An arginine on a loop, with a long flexible stem and a charged tip, is the most distinctive residue of this site, which otherwise consists largely of hydrophobic and small polar side chains. The target is a PTS EIIB type-2 domain-containing protein from Bacillota, possibly just one domain of it, and the binder is a nanobody of 116 residues. Every structure and every binding outcome described here is predicted by computer rather than measured.

Target sequence: MKKKILVACGAGVCTSTVALQKLQAKMAEEGLADQVAYGQCSVADLPMNAENYDVVVTTSRVEGDYGTPVVFGLPFITSIGMDDCVDEILDILEL

Starting nanobody: QVQLQESGGGLVQPGGSLRLSCAASGDISNLYVVGWYRQSPGKQRELVATIESDGLIYHVYSVKGRFTISRENAKNAWYLQMNSLKPEDTGVYYCHALSYALRQSWGQGTQVTVSS

A model of the two together, with the target as the first chain:
Amino acid sequence: MKKKILVACGAGVCTSTVALQKLQAKMAEEGLADQVAYGQCSVADLPMNAENYDVVVTTSRVEGDYGTPVVFGLPFITSIGMDDCVDEILDILEL
Amino acid sequence: QVQLQESGGGLVQPGGSLRLSCAASGDISNLYVVGWYRQSPGKQRELVATIESDGLIYHVYSVKGRFTISRENAKNAWYLQMNSLKPEDTGVYYCHALSYALRQSWGQGTQVTVSS
């Protein structure tokens, strides 16, 4: 069964698409492209969507407990610290 | 284009404090995230702290409780107050800005050395 990753960003910014593209490329490098599935939403929609996913990756800082682990994904926008960020995601997904 | 200039680095003893300043100029009306990064000798550049346009702040775990990022919109500047400095904090500190168009701007860097 595929692991599900939700990529979320703040309103009015297309950072989740950029982060998603970067994350997809990294998963392909790891040979994991067929083991993951993706969704996108705004951070405002996290309460409604997060429970359907195994991990949330945000490009904006969020507060609160959504019942799903949250990873701060600014590294996917800046390209600084991406490997550490991917390692955290993989640890959460047990991949 | 956004131009960034750091100041406030220097040599300080362990336990000491420094305050870094970043002055921004140019097309500064569209900044999404501003912050500070550092690069220690022999290591890759790493995030230290950010502040978003809506005021949300993030500090990496290793500096949480010791460093405080702040922003002064009237002066187009942001700051890093660094307290309880450790030798591990030694490195070049860069200010950074990310626009809503996802363009990144970097300062030239200011050296911070924590040594007895």

At the start, all three of the nanobody's binding loops, CDR1 to CDR3, meet the target. CDR1 reaches target Val13 and Thr59, and CDR2 lies against Ser60, Phe72 and that arginine, Arg61. CDR3 covers target Val13, Thr15, Val18, Ile77 and Thr78, while the framework touches Ile80. Each candidate is made from the best design so far, called the template, and compared with it.

## Candidate 1: Y32N

What happens when Y32N puts a small amide in place of a CDR1 ring?

Result: The candidate ranks lower. In the template, binder Tyr32 rests against target Val13 and hydrogen-bonds to the backbone of Thr59. The mutant has no reliable predicted placement, but asparagine is probably too short and polar to cover the valine.

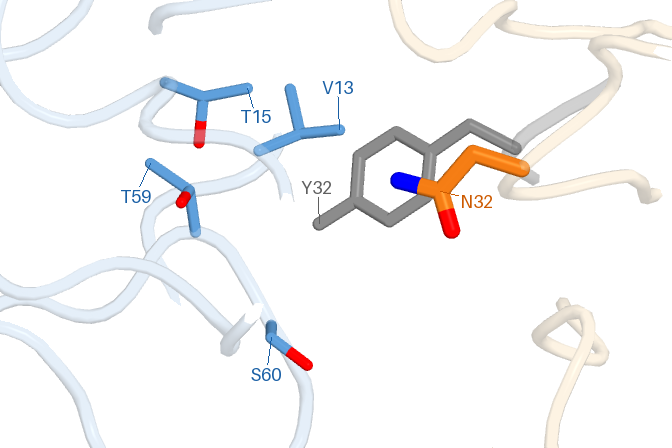
Y32N near target Val13 and Thr59, with the old side chain in gray, the new one in orange and target residues in blue. Here and below, any dashes link polar atoms that lie close in one sampled model; the discussion ignores those that don't recur across predictions.

## Candidate 2: Y32D, Y100L, L102V

How does the design respond to smaller side chains, Y32D in CDR1 with Y100L and L102V in CDR3?

Result: Computed binding goes down, and the arrangement of the complex becomes uncertain. Both binder tyrosines normally touch target Val13, while binder Leu102 meets Thr15 and Val18. Less nonpolar cover is a plausible cause, though no single mutation can be blamed.

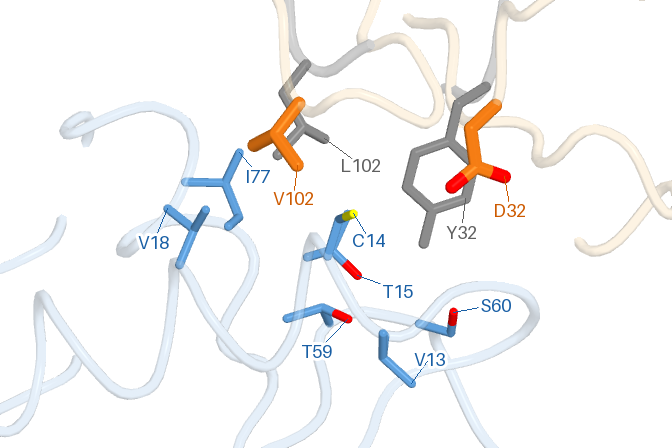
L102V and Y32D with target Val13, Thr15, Val18 and Thr59.

## Candidate 3: L98Y

What does a larger, aromatic side chain do in CDR3, as in L98Y?

Result: This is expected to be a much weaker binder. The template's Leu98 sits against Ile77 on a target helix, a pairing of two aliphatic side chains. A rigid tyrosine may not fit there, although the mutant is not placed well enough to show a clash.

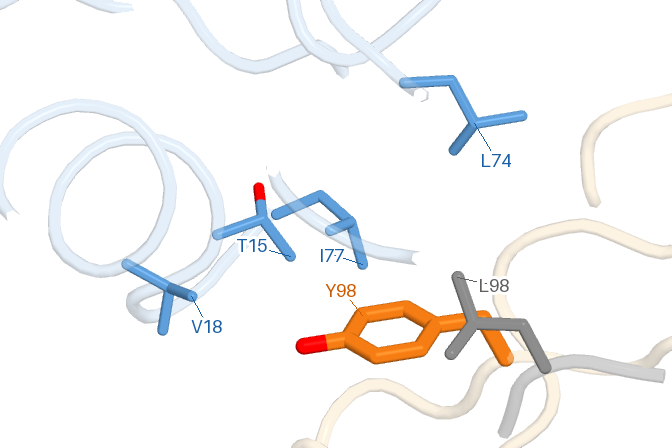
L98Y beside target Leu74 and Ile77.

## Candidate 4: E52H

How does E52H, an exchange of acid for imidazole in CDR2, affect the ranking?

Result: It ranks far lower, with no dependable bound structure. Binder Glu52 lies against target Ser60 and hydrogen-bonds both to it and to the backbone of Arg61. A carboxylate can accept bonds through either oxygen, a geometry that histidine probably cannot copy.

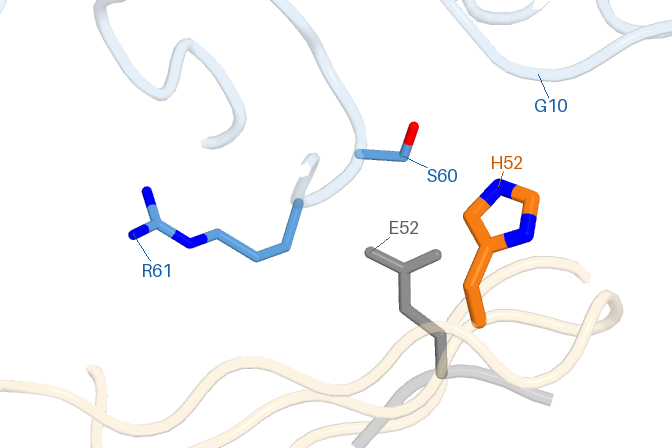
E52H with target Ser60 and Arg61.

## Candidate 5: Y32N, L102F, Q104W

What if Y32N comes with two new aromatic residues in CDR3, L102F and Q104W?

Result: Computed binding drops sharply, and the new contacts cannot be trusted. Besides altering the binder residues that face target Val13, Thr15 and Val18, this candidate removes binder Gln104, which hydrogen-bonds to the backbone of target Thr78. Y32N alone costs less, so one or both rings probably add to the damage.

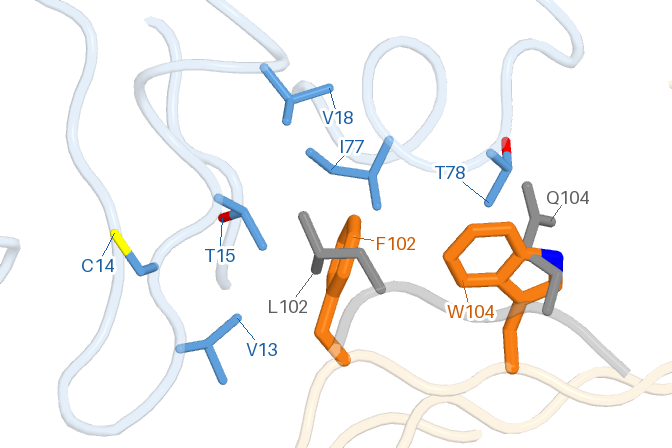
L102F and Q104W with target Thr15, Val18 and Thr78.

## Candidate 6: L56Y

Which way does L56Y, in CDR2, move the design?

Result: It ranks lower. Binder Leu56 leans on target Arg61, whose stem offers nonpolar surface. Tyrosine often pairs well with arginine, but here the predicted docking becomes unsure, perhaps because the position suits a more compact side chain.

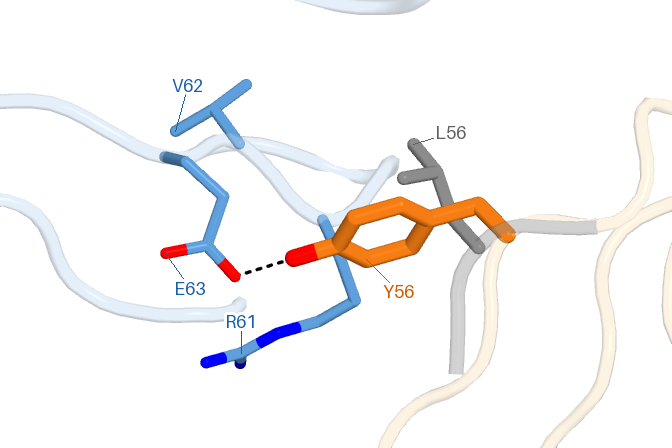
L56Y near target Arg61 and Glu63.

## Candidate 7: E52Y, Y58T, L102N

What follows from E52Y and Y58T in CDR2, together with L102N in CDR3?

Result: A far weaker binder is expected, and no clear binding mode emerges. The binder gives up the Glu52 carboxylate that bonds to the target loop, the Tyr58 ring against target Arg61 and Phe72, and the leucine beside target Thr15 and Val18. Any of these losses could matter.

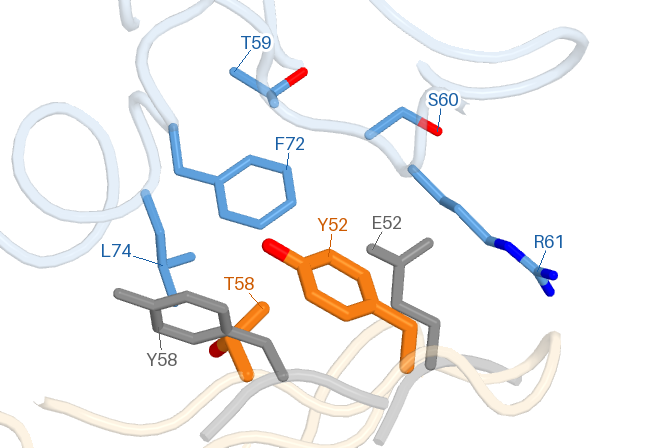
E52Y and Y58T with target Ser60, Arg61 and Phe72.

## Candidate 8: H96N

What is the effect of H96N, at the base of CDR3?

Result: The ranking is about the same, so the template stays. Binder His96 only grazes target Thr78, and asparagine makes no consistent contact. There seems to be little to lose in this exchange.

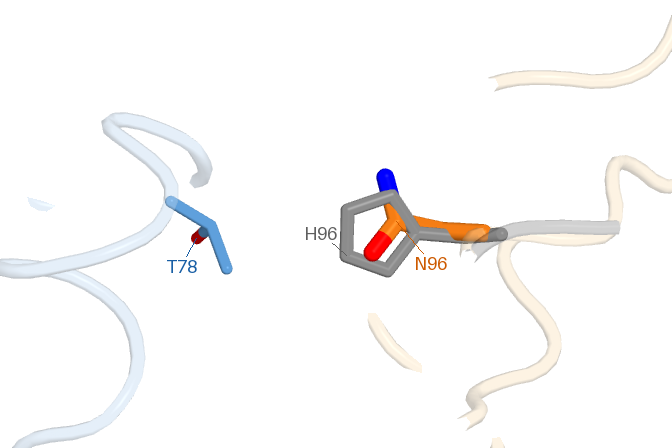
H96N near target Thr78.

## Candidate 9: L56N, Y58R, L98Y

How do two polar CDR2 mutations, L56N and Y58R, fare alongside L98Y?

Result: The candidate ranks far lower and cannot be positioned with confidence. L98Y alone already causes a large drop, so the effect of the other two is hidden. Both replace binder residues that touch target Arg61, and a second arginine could bring charge repulsion.

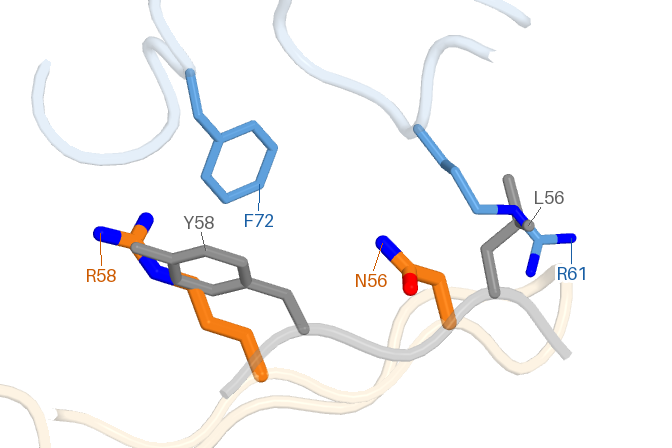
Y58R and L56N with target Arg61 and Phe72.

## Candidate 10: Y32W

What happens when Y32W replaces the CDR1 phenol with an indole?

Result: Computed binding goes up, and this becomes the template. Binder Trp32 keeps the contact with target Val13 and also reaches Thr15, although tyrosine's hydrogen bond to the Thr59 backbone is gone. Broad aromatic surface appears to count for more here than that bond.

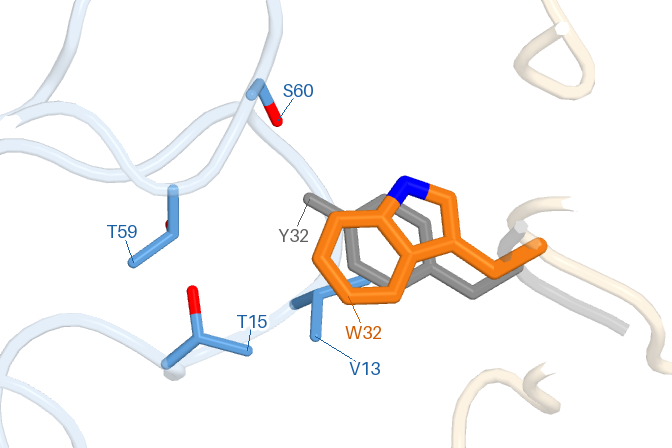
Y32W with target Val13, Thr15 and Thr59.

## Candidate 11: Y58H, Y100I, L102Y

Where does the design land with Y58H in CDR2 plus Y100I and L102Y in CDR3?

Result: It ranks lower. Binder His58 still meets target Arg61 and Phe72, and binder Tyr102 keeps Thr15 while adding Val18 and a hydrogen bond to the Cys14 backbone. Binder Ile100, however, only brushes target Val13. These mixed changes do not clearly explain the decline.

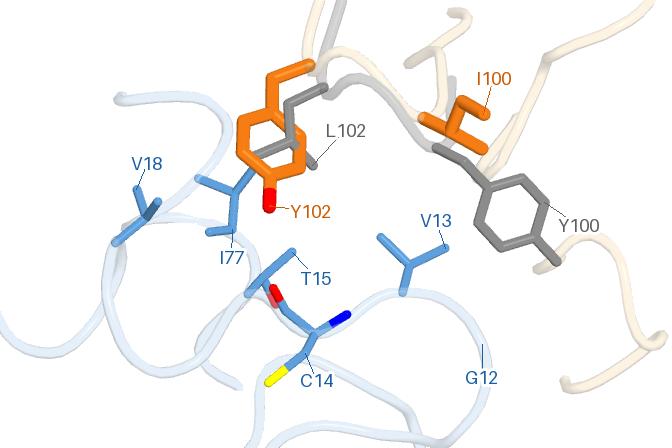
L102Y and Y100I with target Val13, Cys14, Thr15 and Val18.

## Candidate 12: W32E

What does a negative charge in CDR1, introduced by W32E, do?

Result: Computed binding falls steeply, leaving no trustworthy model of the complex. Glutamate is probably a poor substitute for the indole against target Val13 and Thr15. This agrees with the earlier candidates carrying asparagine or aspartate here, all of which rank below their template.

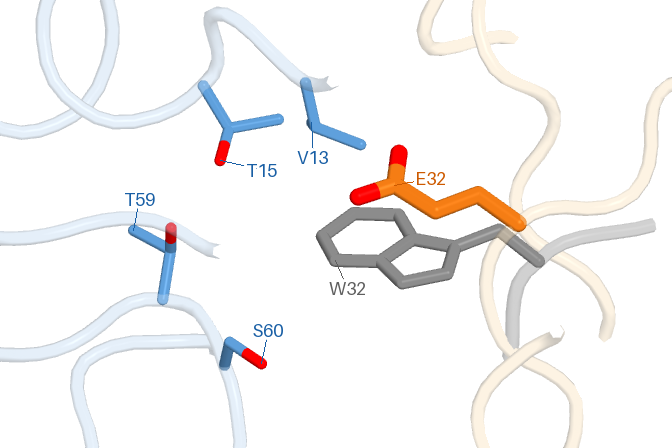
W32E near target Val13, Thr15 and Thr59.

## Candidate 13: Y100F

Does removing a CDR3 hydroxyl through Y100F make a difference?

Result: Computed binding is essentially unchanged, and the template keeps Tyr100. Either ring lies against target Val13, which suggests that the hydroxyl contributes little.

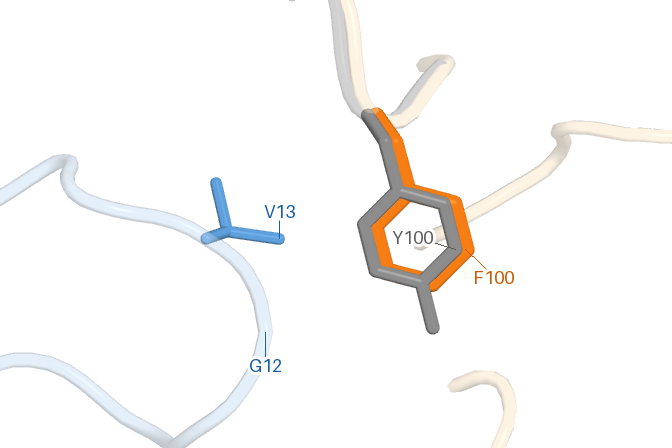
Y100F beside target Gly12 and Val13.

## Candidate 14: Y58F, L98V, L102H

How does Y58F in CDR2 work out when joined by L98V and L102H in CDR3?

Result: The candidate is expected to bind much more weakly, and its position on the target is unresolved. The shorter valine may fall short of target Ile77, and histidine changes the surface facing Thr15. Phenylalanine retains a ring for target Arg61 and Phe72, but the three effects cannot be separated.

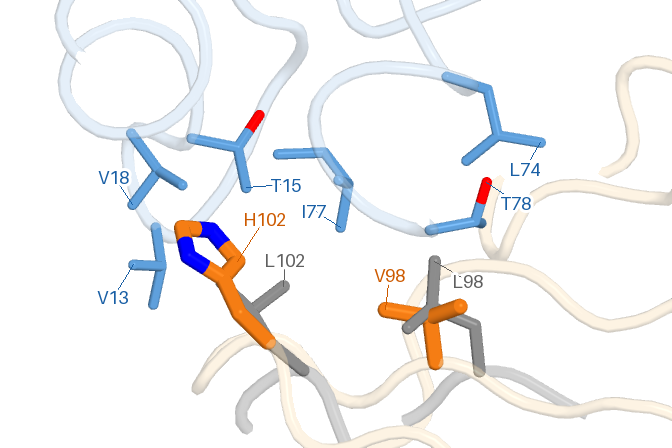
L102H and L98V with target Thr15, Val18 and Ile77.

## Candidate 15: Q104H

What comes of trading one polar CDR3 residue for another in Q104H?

Result: It ranks far lower. Binder Gln104 both rests on target Thr78 and hydrogen-bonds to its backbone. The mutant yields no convincing complex, possibly because the shorter, stiffer histidine cannot put a donor in the same place.

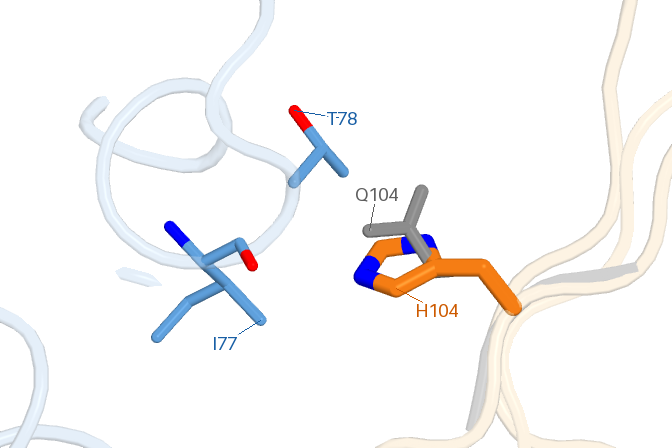
Q104H, laid onto the earlier design's pose, with target Ile77 and Thr78.

## Candidate 16: V33Y

How does the design take a much larger CDR1 side chain, V33Y?

Result: A stronger binder is expected, and the mutation joins Y32W in the template. Binder Val33 hardly reaches target Leu74, whereas Tyr33 settles against Phe72 and Leu74 and hydrogen-bonds to the backbones of Thr59 and Arg61. Tyrosine seems to suit a spot where hydrophobic side chains border exposed backbone. Nearby, binder Trp32 gains contact with target Thr59, and binder Thr50 with target Phe72.

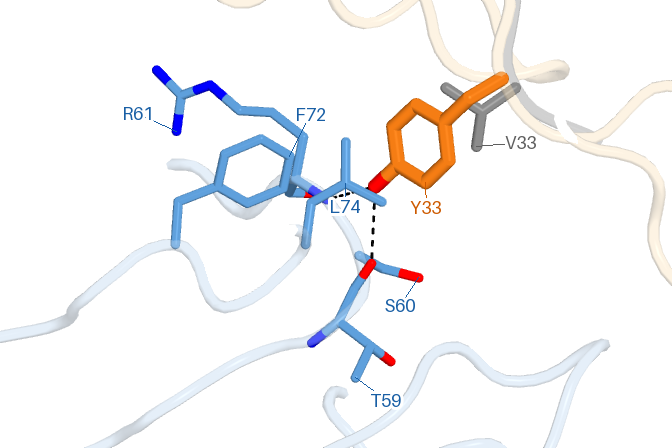
V33Y with target Thr59, Arg61, Phe72 and Leu74.

## Candidate 17: Y100I

What does the CDR3 mutation Y100I do on its own?

Result: The candidate ranks about level with the template and is not carried forward. Isoleucine contacts target Val13, as tyrosine does, so a ring appears unnecessary. This hints that the other mutations account for candidate 11, although the template has since changed.

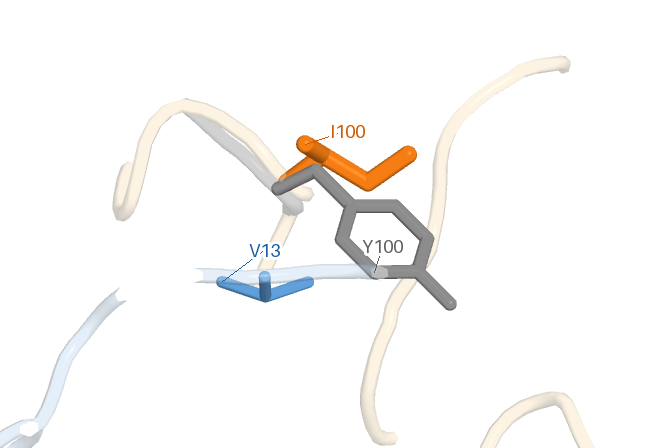
Y100I beside target Val13.

## Candidate 18: D54N, I57P, S99T

What is the outcome of D54N and I57P in CDR2, combined with S99T in CDR3?

Result: The candidate ranks higher, and all three mutations enter the template. Binder Asn54 makes a new, faint contact with target Arg61, and binder Pro57 keeps the backbone hydrogen bond to that arginine. Binder Thr99, like the serine before it, has no steady partner, while binder Trp32 loses target Val13. The contacts do not explain the gain. Proline may stiffen CDR2, but no variant tests it alone.

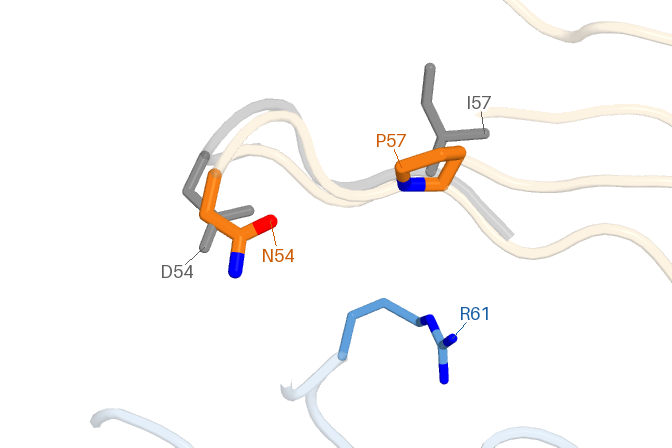
I57P and D54N with target Arg61.

## Candidate 19: Y33F, T50S, L98A

What happens when each binding loop is trimmed, through Y33F, T50S and L98A?

Result: Computed binding goes far down, with no settled docking, and the template stands. Phenylalanine lacks the hydroxyl that bonds to the backbone of target Thr59 and Arg61. Serine and alanine offer less surface to target Phe72 and Ile77, respectively. Each change may contribute.

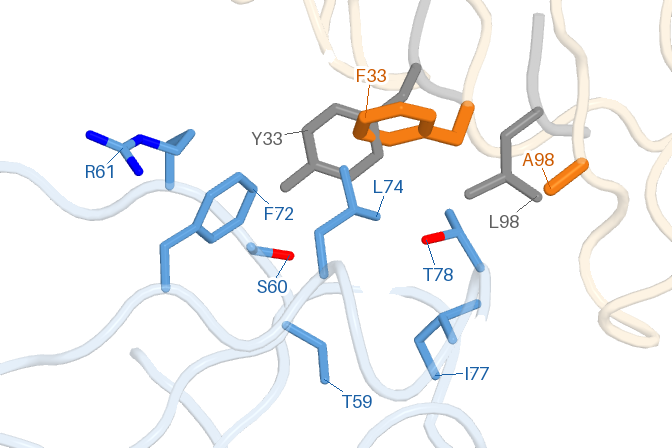
Y33F and L98A with target Thr59, Arg61, Phe72 and Ile77.

## The final design

Candidate 18 is the best overall. It carries Y32W, V33Y, D54N, I57P and S99T, and it ranks far higher than the starting nanobody, with a confidently predicted interface.

Final sequence: QVQLQESGGGLVQPGGSLRLSCAASGDISNLWYVGWYRQSPGKQRELVATIESNGLPYHVYSVKGRFTISRENAKNAWYLQMNSLKPEDTGVYYCHALTYALRQSWGQGTQVTVSS

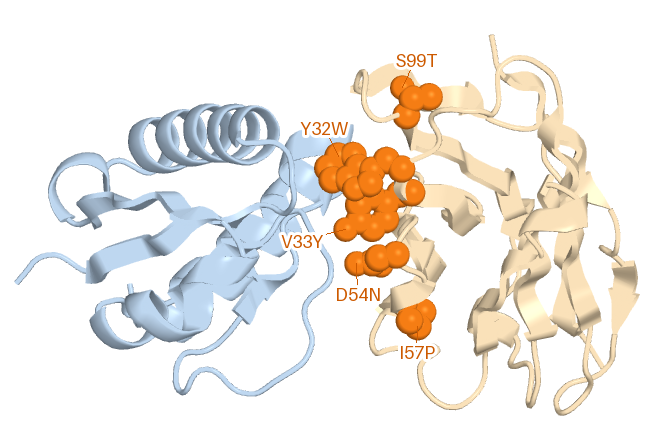
The whole final complex, with the target in pale blue, the binder in pale orange and the side chains that differ from the start as orange spheres.

## What this target wants from a binder

The predictions favor a binder that hydrogen-bonds to the target loop from Thr59 to Arg61 and covers the hydrophobic surface beside it. In CDR1, that means a large aromatic residue at position 32, preferably tryptophan, and a tyrosine at 33 that reaches both the loop backbone and target Phe72 and Leu74. In CDR2, they favor Glu52 for bonding to target Ser60 and the Arg61 backbone, with binder Leu56, Tyr58 and the backbone of residue 57 gathered around the arginine. Binder Asn54, Pro57 and Thr99 are supported only as a group.

Along the target's helical surface, the predictions favor binder Leu98 against Ile77 and binder Gln104 against Thr78. Framework Tyr37 and Trp106 cover target Ile80, though neither is varied. Binder position 100 accepts tyrosine, phenylalanine or isoleucine, and position 102 is never changed alone, so its preference remains open.

The changes to avoid are small polar or acidic residues at binder position 32, histidine at 52 or 104, and tyrosine at 56 or 98. Added bulk improves predicted binding at the two CDR1 positions, but it lowers the ranking at 56 and 98, where leucine already meets the target.